Biochemist: The target is the copper chaperone PCu(A)C from Burkholderiales, possibly one domain of it: MPPSIHRRAALRAGLAFGAALALPQARACEYFADNLRITHPWCTATRPGARSVIVSMMFDQVTRPDRLVGATTMVAEGAEIGGQLARPEVDFAIPEGAETHLSEHGSFLRLVGLKFPLEVARTYPMVLTFEHGGVVQATLNVDLQRFL

The starting design is an 87-residue minibinder: SREEALRIIRELKELMKEELREQGYSDEEIESAYEDFLDFADTGKLAEFAARIAAEGGEAYFSNPERMWFVLMYRYVKEKLEEERAQ

Predicted complex (target, then binder):
Amino acid sequence: MPPSIHRRAALRAGLAFGAALALPQARACEYFADNLRITHPWCTATRPGARSVIVSMMFDQVTRPDRLVGATTMVAEGAEIGGQLARPEVDFAIPEGAETHLSEHGSFLRLVGLKFPLEVARTYPMVLTFEHGGVVQATLNVDLQRFL
Amino acid sequence: SREEALRIIRELKELMKEELREQGYSDEEIESAYEDFLDFADTGKLAEFAARIAAEGGEAYFSNPERMWFVLMYRYVKEKLEEERAQ
Repeated sequence: MPPSIHRRAALRAGLAFGAALALPQARACEYFADNLRITHPWCTATRPGARSVIVSMMFDQVTRPDRLVGATTMVAEGAEIGGQLARPEVDFAIPEGAETHLSEHGSFLRLVGLKFPLEVARTYPMVLTFEHGGVVQATLNVDLQRFL
Repeated sequence: SREEALRIIRELKELMKEELREQGYSDEEIESAYEDFLDFADTGKLAEFAARIAAEGGEAYFSNPERMWFVLMYRYVKEKLEEERAQ
């Protein structure tokens, strides 16, 4: 006699994915300073023992020139700018107008002194401080490179 | 659509397994939790689970279907594996 439980479980598995239409509405992860928008702060997962990670994000809707002057998070001891115009502190110019990127292809944010490994598909709070735009409560998304 | 979701999940399964193997989980554990995820995704609880992830600041993960299904699968499987290790 085939157990009816296995057949019913298979039928339920076939139907549930339709309920995905009730999932949260997708939104760009965006944050607002007084004079600019920040979009999608992200990094990739870190290996065990990693001490730093590159963080990327985008700035636009910039109504006056500004500077990113701070980035703090509970997951790291500090932050700096790496890549182009690297320095041992957070200091990154954001011109008025067109979009500006922190990314591995230019200047990027680097979290240093990681307190624990950052795991894919998890988020961590991160506070961004701008010279003119103020203090912004943002979220760091840990993602796979393939989705970026 | 349901067919597309399953296609995406199957395509991304090995990527999830690679991540979890690096953390020390065996293929057997991962496969077992993966099958639980497929059953779980058959329930109305999937929407509640997704809402929790979005509320934690993960709204961006829902930006496209591949990202969304990977995150739902990975988070479910990882939480299941952690529960089993805590017993």

Where do they meet?

Structural biologist: The binder's first and fourth helices, and the loop before the fourth, face target residues Glu119 to Thr123 and Asn141 to Phe147. It also touches the target's N-terminal region around Phe17. All structures and outcomes here are computed predictions, untested by experiment. Each candidate is compared with the reference, the best design so far.

Biochemist: Binder Leu46 in helix 3 grazes target Leu23. Loop residue Tyr61 packs on target Ala121, Thr123, Asn141 and Val142, and hydrogen-bonds to the Arg122 and Val142 backbone. Do L46I and Y61F improve predicted affinity?

Structural biologist: No, predicted affinity is steady, and the reference stays. Ile46 makes no lasting contact. Phe61 covers much the same patch without the hydrogen bonds, suggesting that the hydroxyl is dispensable.

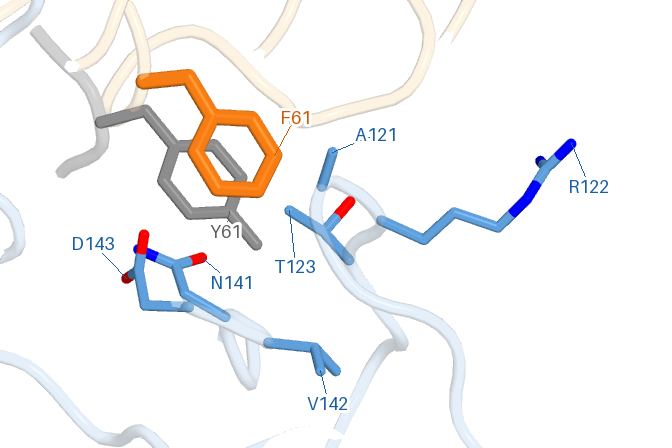
Y61F beside target Ala121, Thr123 and Asn141, with the old side chain gray, the new one orange and target residues blue. Here and below, any dashes link polar atoms that lie close in one sampled model; the description keeps to bonds found in a majority of the models.

Biochemist: Binder Phe70 in helix 4 packs on target Val120, Leu144 and Phe147. Is the F70L variant predicted to bind less well than the reference?

Structural biologist: Yes, much weaker binding is predicted. Leu70 keeps Leu144 and Phe147 but loses Val120, and the binder shifts. Leucine is probably too small to span this hydrophobic patch.

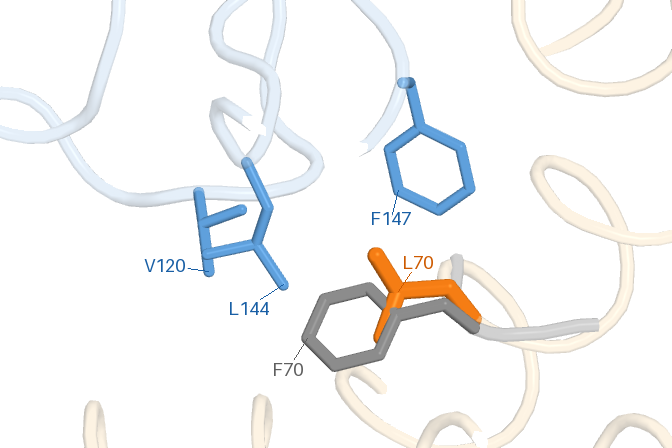
F70L with target Val120, Leu144 and Phe147.

Biochemist: Binder Tyr74 in helix 4 packs on target Glu119 and Val120 and hydrogen-bonds to Glu119. Following Y74R, plus Y61K in the loop against target Thr123, how does modelled binding compare?

Structural biologist: It is predicted to be far worse. The binder moves, and Lys61 leaves its patch for target Ala26. Arg74 bonds to the Val120 backbone but lies near target Arg122. Lost aromatic packing and charge repulsion could both contribute.

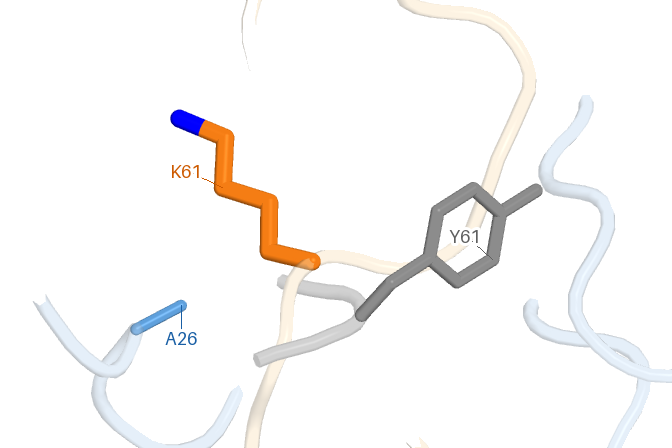
Y61K near target Ala26, with the old binder laid onto the new pose.

Biochemist: Binder Ala47 in helix 3 brushes target Ala22 and Leu23. Arg75 in helix 4 packs on target Ala121 and hydrogen-bonds to its backbone, close to positively charged Arg122. Would A47I with R75M be expected to disrupt binding?

Structural biologist: Yes, predicted binding suffers. Ile47 packs on target Ala19 and Leu23, while helix 3 loses target Pro24. Met75 still touches Ala121 but cannot donate the hydrogen bond, which may outweigh any relief from repulsion.

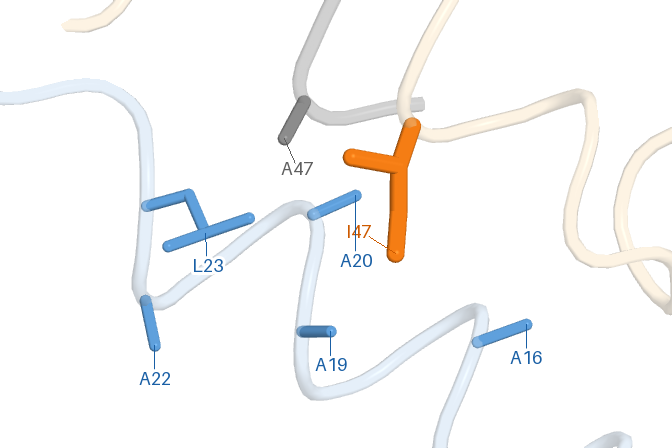
A47I with target Ala19, Ala22 and Leu23.

Biochemist: In helix 4, binder Arg67 forms a salt bridge with target Asp143, packs on Phe147 and bonds to its backbone. Trp69 rests on target Phe17. Would you expect R67S and W69L to help engagement?

Structural biologist: No, modelled engagement seems unaffected, so neither is kept. The pose shifts, Ser67 retains only the Phe147 packing, and Leu69 touches target Phe17, Ala20 and Leu21. The salt bridge may be expendable.

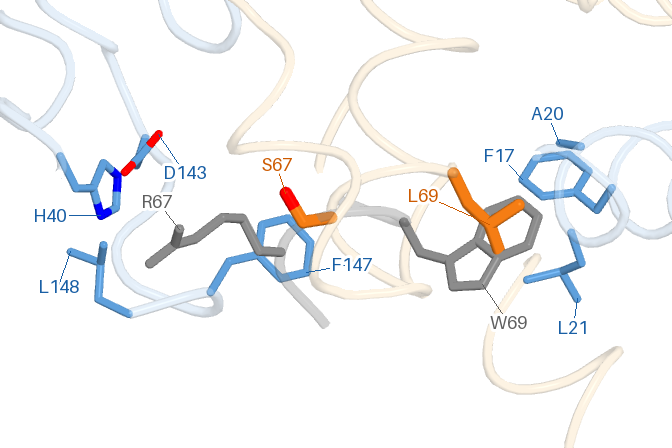
W69L and R67S with target Phe17, Leu21, Asp143 and Phe147.

Biochemist: Binder Leu38 in helix 2 grazes target Phe17. Glu66 in helix 4 pairs with target Arg146 and packs on Phe147. Do L38F and E66V improve computed affinity?

Structural biologist: No, predicted affinity drops. Val66 has no stable contact, and Phe38 meets target Arg12, Ala13 and Ala16 in a shifted pose. Either the lost salt bridge or the rearrangement could be responsible.

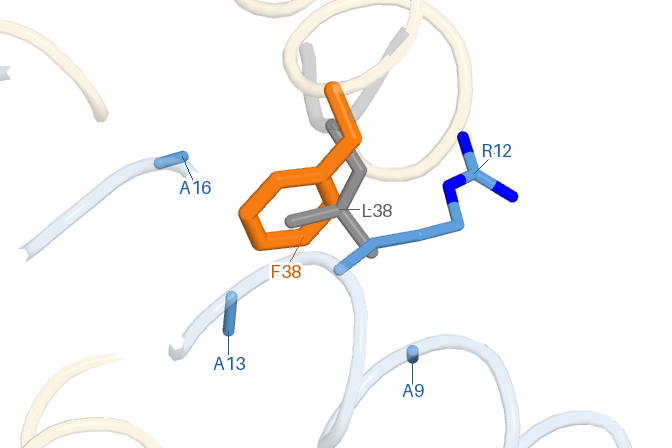
L38F with target Arg12, Ala13 and Ala16, the old binder laid onto the new pose.

Biochemist: Binder Leu15 in helix 1 packs on target Leu144 and Arg146, and Tyr61 still lies across the target strands. Is the variant with L15D and Y61L expected to bind less well?

Structural biologist: No, better binding is predicted, and this candidate becomes the reference. Asp15 keeps Leu144 and forms a salt bridge with Arg146, while Leu61 packs on target Arg122 and Thr123. The charge pairing is a plausible cause, but the two substitutions' effects cannot be separated.

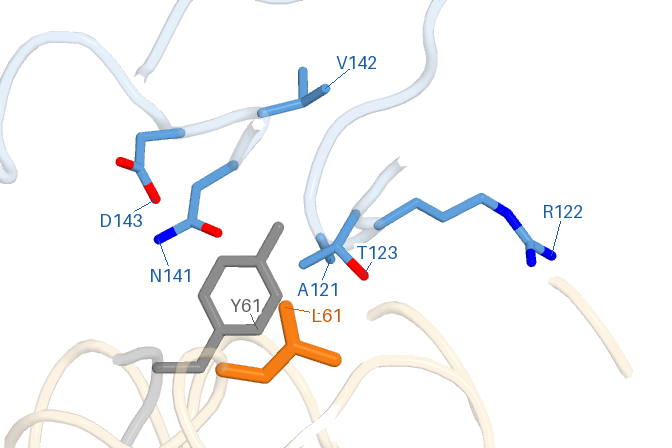
Y61L with target Arg122, Thr123 and Asn141.

Biochemist: Binder Glu11 in helix 1 just reaches target Arg146. Tyr74 now packs on target Ala121 as well as Glu119 and Val120. How does the binder compare after E11L and Y74T?

Structural biologist: It binds far worse in the prediction. Leu11 remains marginal, while Thr74 keeps only Ala121. Threonine is probably too short to replace tyrosine's packing and its hydrogen bond to Glu119.

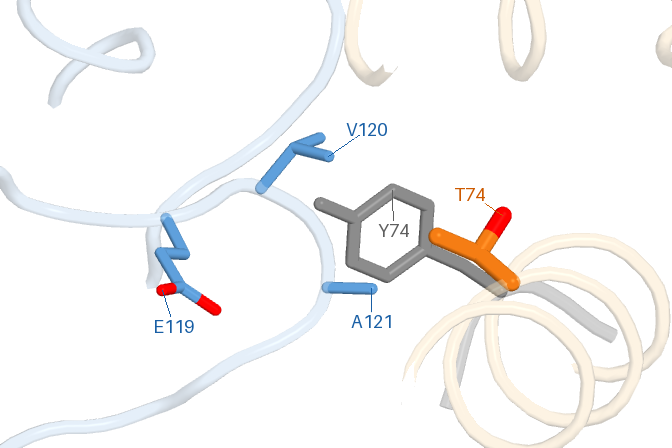
Y74T with target Glu119, Val120 and Ala121.

Biochemist: Ser1, at the binder's terminus, has no regular partner, and Glu66 now only skims target Phe147. Would S1V and E66L disrupt predicted binding?

Structural biologist: No, computed binding looks undisturbed, and the reference stands. Val1 stays free, while Leu66 finds target Phe17 as the pose shifts. Glutamate at 66 seems inessential in this design.

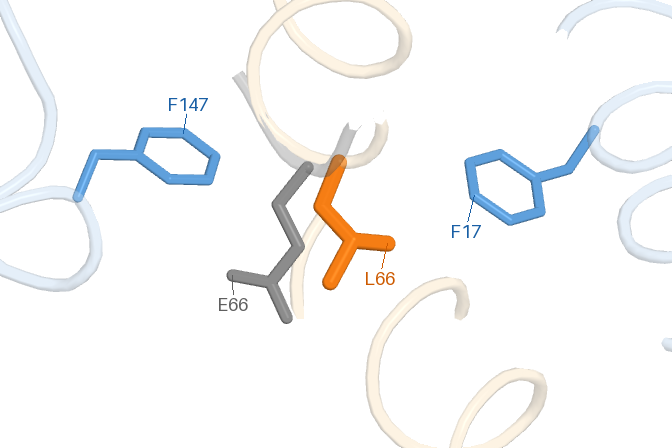
E66L with target Phe17 and Phe147, the old binder laid onto the new pose.

Biochemist: Binder loop residue Ala60 lightly touches target Cys29 and Asn141. Arg75 bonds to the target's Ala121 backbone and now packs on Arg122 too. Would you expect A60Y with R75V to help engagement?

Structural biologist: No, it is expected to hinder engagement. The binder shifts, and Tyr60 packs on target Cys29, His40 and Asn141, hydrogen-bonding to His40. Val75 hardly reaches Ala121, so losing arginine's hold may cost more than tyrosine adds.

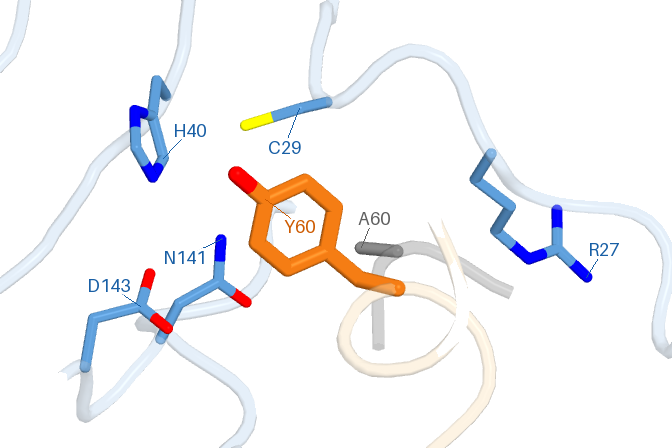
A60Y with target Cys29, His40 and Asn141.

Biochemist: Binder loop residue Phe62 brushes target Pro24, Gln25 and Ala26. Does F62M improve modelled affinity?

Structural biologist: Yes, predicted affinity improves, making this the reference. Met62 only grazes target Leu23, so its own contacts do not explain the gain. Elsewhere, binder Glu22 pairs with target Arg47, and binder Arg67 bonds to the Phe147 backbone.

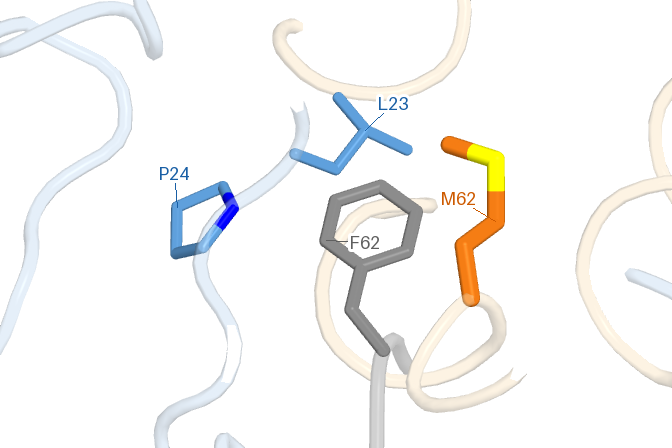
F62M with target Leu23 and Pro24.

Biochemist: Here binder Glu66 packs on target Phe147. Is the E66R variant expected to bind less well than the reference?

Structural biologist: Yes, weaker binding is predicted. Arg66 sits near target Arg146, and the binder loop loses backbone hydrogen bonds to target Thr123 and Asn141. Since leucine was tolerated earlier, repulsion is a likelier cause than the missing acid.

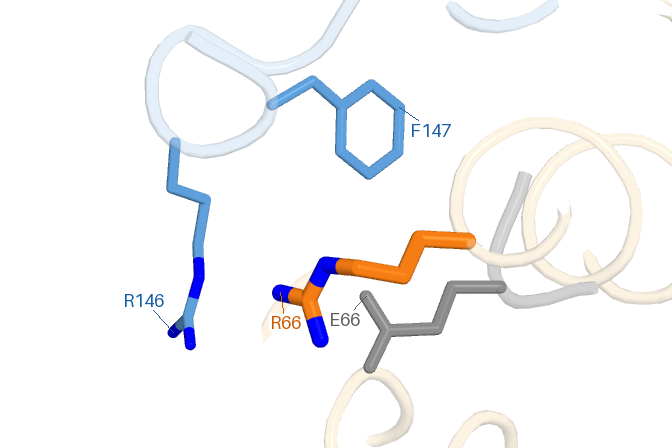
E66R with target Arg146 and Phe147.

Biochemist: Binder Glu19 in helix 1 packs on target Val120 and Leu144, and Tyr74 still bonds to target Glu119. Following E19V and Y74W, how does predicted binding compare?

Structural biologist: It is modelled as far worse. Val19 scarcely reaches Leu144. Trp74 packs on Val120 and Ala121 and bonds to the Val120 backbone, but loses Glu119, while binder Arg75 lets go of Ala121. A large ring alone may not substitute for tyrosine, though Val19 could share the blame.

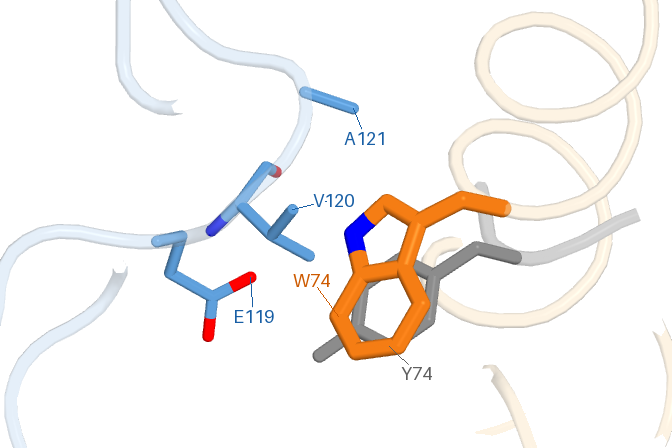
Y74W with target Glu119, Val120 and Ala121.

Biochemist: Binder Leu12 in helix 1 packs on target Arg146 and Phe147, and Phe70 covers the adjoining hydrophobic patch. Would L12D with F70L be expected to disrupt binding?

Structural biologist: Yes, predicted binding is severely disrupted, with no reliable placement of the binder. F70L was already damaging alone. A charge against Phe147 may add to that, but this candidate cannot show it.

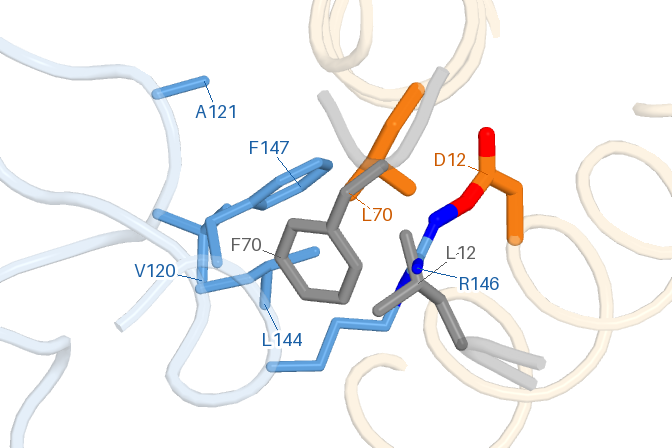
F70L and L12D with target Val120, Leu144, Arg146 and Phe147.

Biochemist: Binder Leu38 lies at the edge of target Phe17, and Tyr74 against target Glu119 to Ala121. Would you expect L38Y with Y74T to help?

Structural biologist: No, it is predicted to hinder engagement greatly. The pose is too uncertain to read contacts from. Y74T is the natural suspect, since it also appeared in an earlier, much poorer candidate.

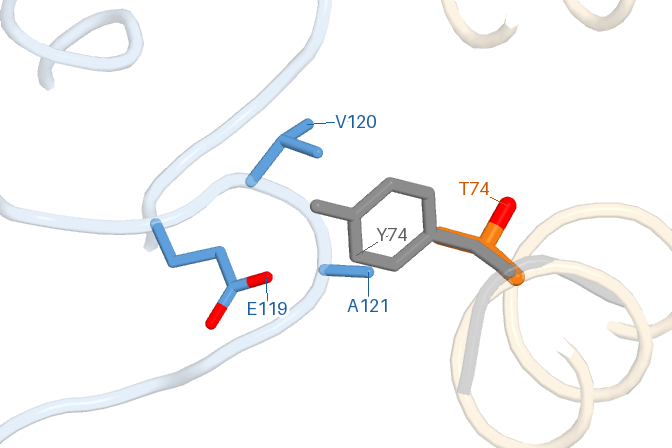
Y74T with target Glu119, Val120 and Ala121, the variant laid onto the earlier design's pose.

Biochemist: Binder Leu61 now packs on target Ala121, Arg122, Thr123 and Asn141, while Arg75 holds the Ala121 backbone. Do L61A and R75I improve computed affinity?

Structural biologist: No, predicted affinity drops sharply. Ala61 loses its contacts, and binder Ala60 loses its backbone bond to Asn141. Ile75 packs on Ala121 and Arg122 without the hydrogen bond. Both substitutions probably loosen the grip on these strands.

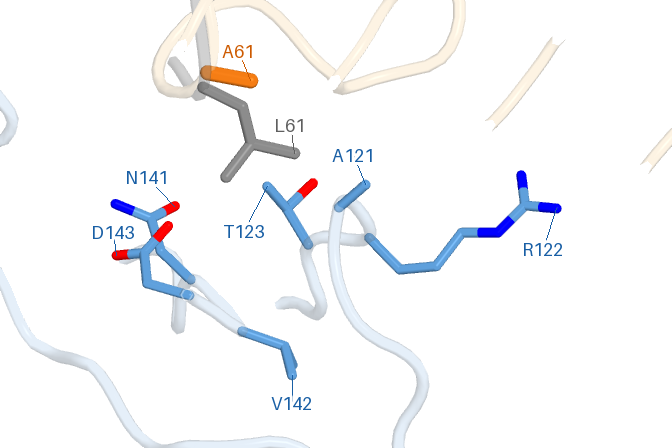
L61A with target Ala121, Arg122, Thr123 and Asn141.

Biochemist: Binder loop residue Asn64 has no consistent target contact. Arg67 pairs with target Asp143, packs on Phe147 and bonds to its backbone. Is the variant with N64S and R67K predicted to bind less well?

Structural biologist: No, better binding is expected, and both are kept. Ser64 remains out of contact, and Lys67 retains only the Phe147 packing, so the contacts leave this gain unexplained.

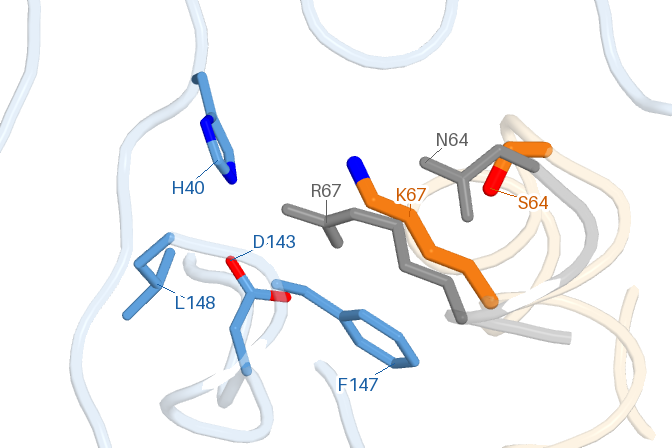
R67K and N64S with target Asp143 and Phe147.

Biochemist: Which design is best overall?

Structural biologist: That candidate, carrying L15D, Y61L, F62M, N64S and R67K. It is predicted to bind far better than the start, with a confidently modelled interface: SREEALRIIRELKEDMKEELREQGYSDEEIESAYEDFLDFADTGKLAEFAARIAAEGGEALMSSPEKMWFVLMYRYVKEKLEEERAQ

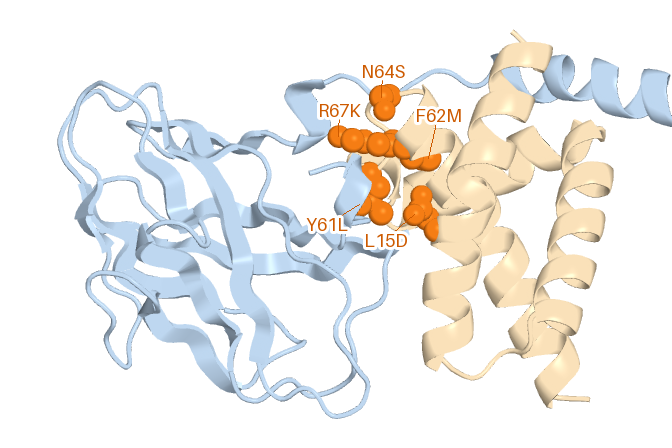
The final complex, with the target pale blue, the binder pale orange and side chains that differ from the start as orange spheres.

Biochemist: What does this target want from a binder?

Structural biologist: The predictions favor phenylalanine at binder position 70 across target Val120, Leu144 and Phe147, with Leu12 also against Phe147. They favor tyrosine at 74, bonding to target Glu119, and arginine at 75, bonding to the target's Ala121 backbone. Position 61 suits a sizeable hydrophobic residue such as leucine against target Thr123, and 15 an acid facing target Arg146. Apart from position 70, these preferences rest on paired substitutions. Methionine at 62 is favored for unclear reasons, and 67 needs no salt bridge.

They argue against shrinking Phe70, replacing Tyr74, putting a hydrophobic residue at 75, using alanine or lysine at 61, or placing a positive charge at 66 beside target Arg146.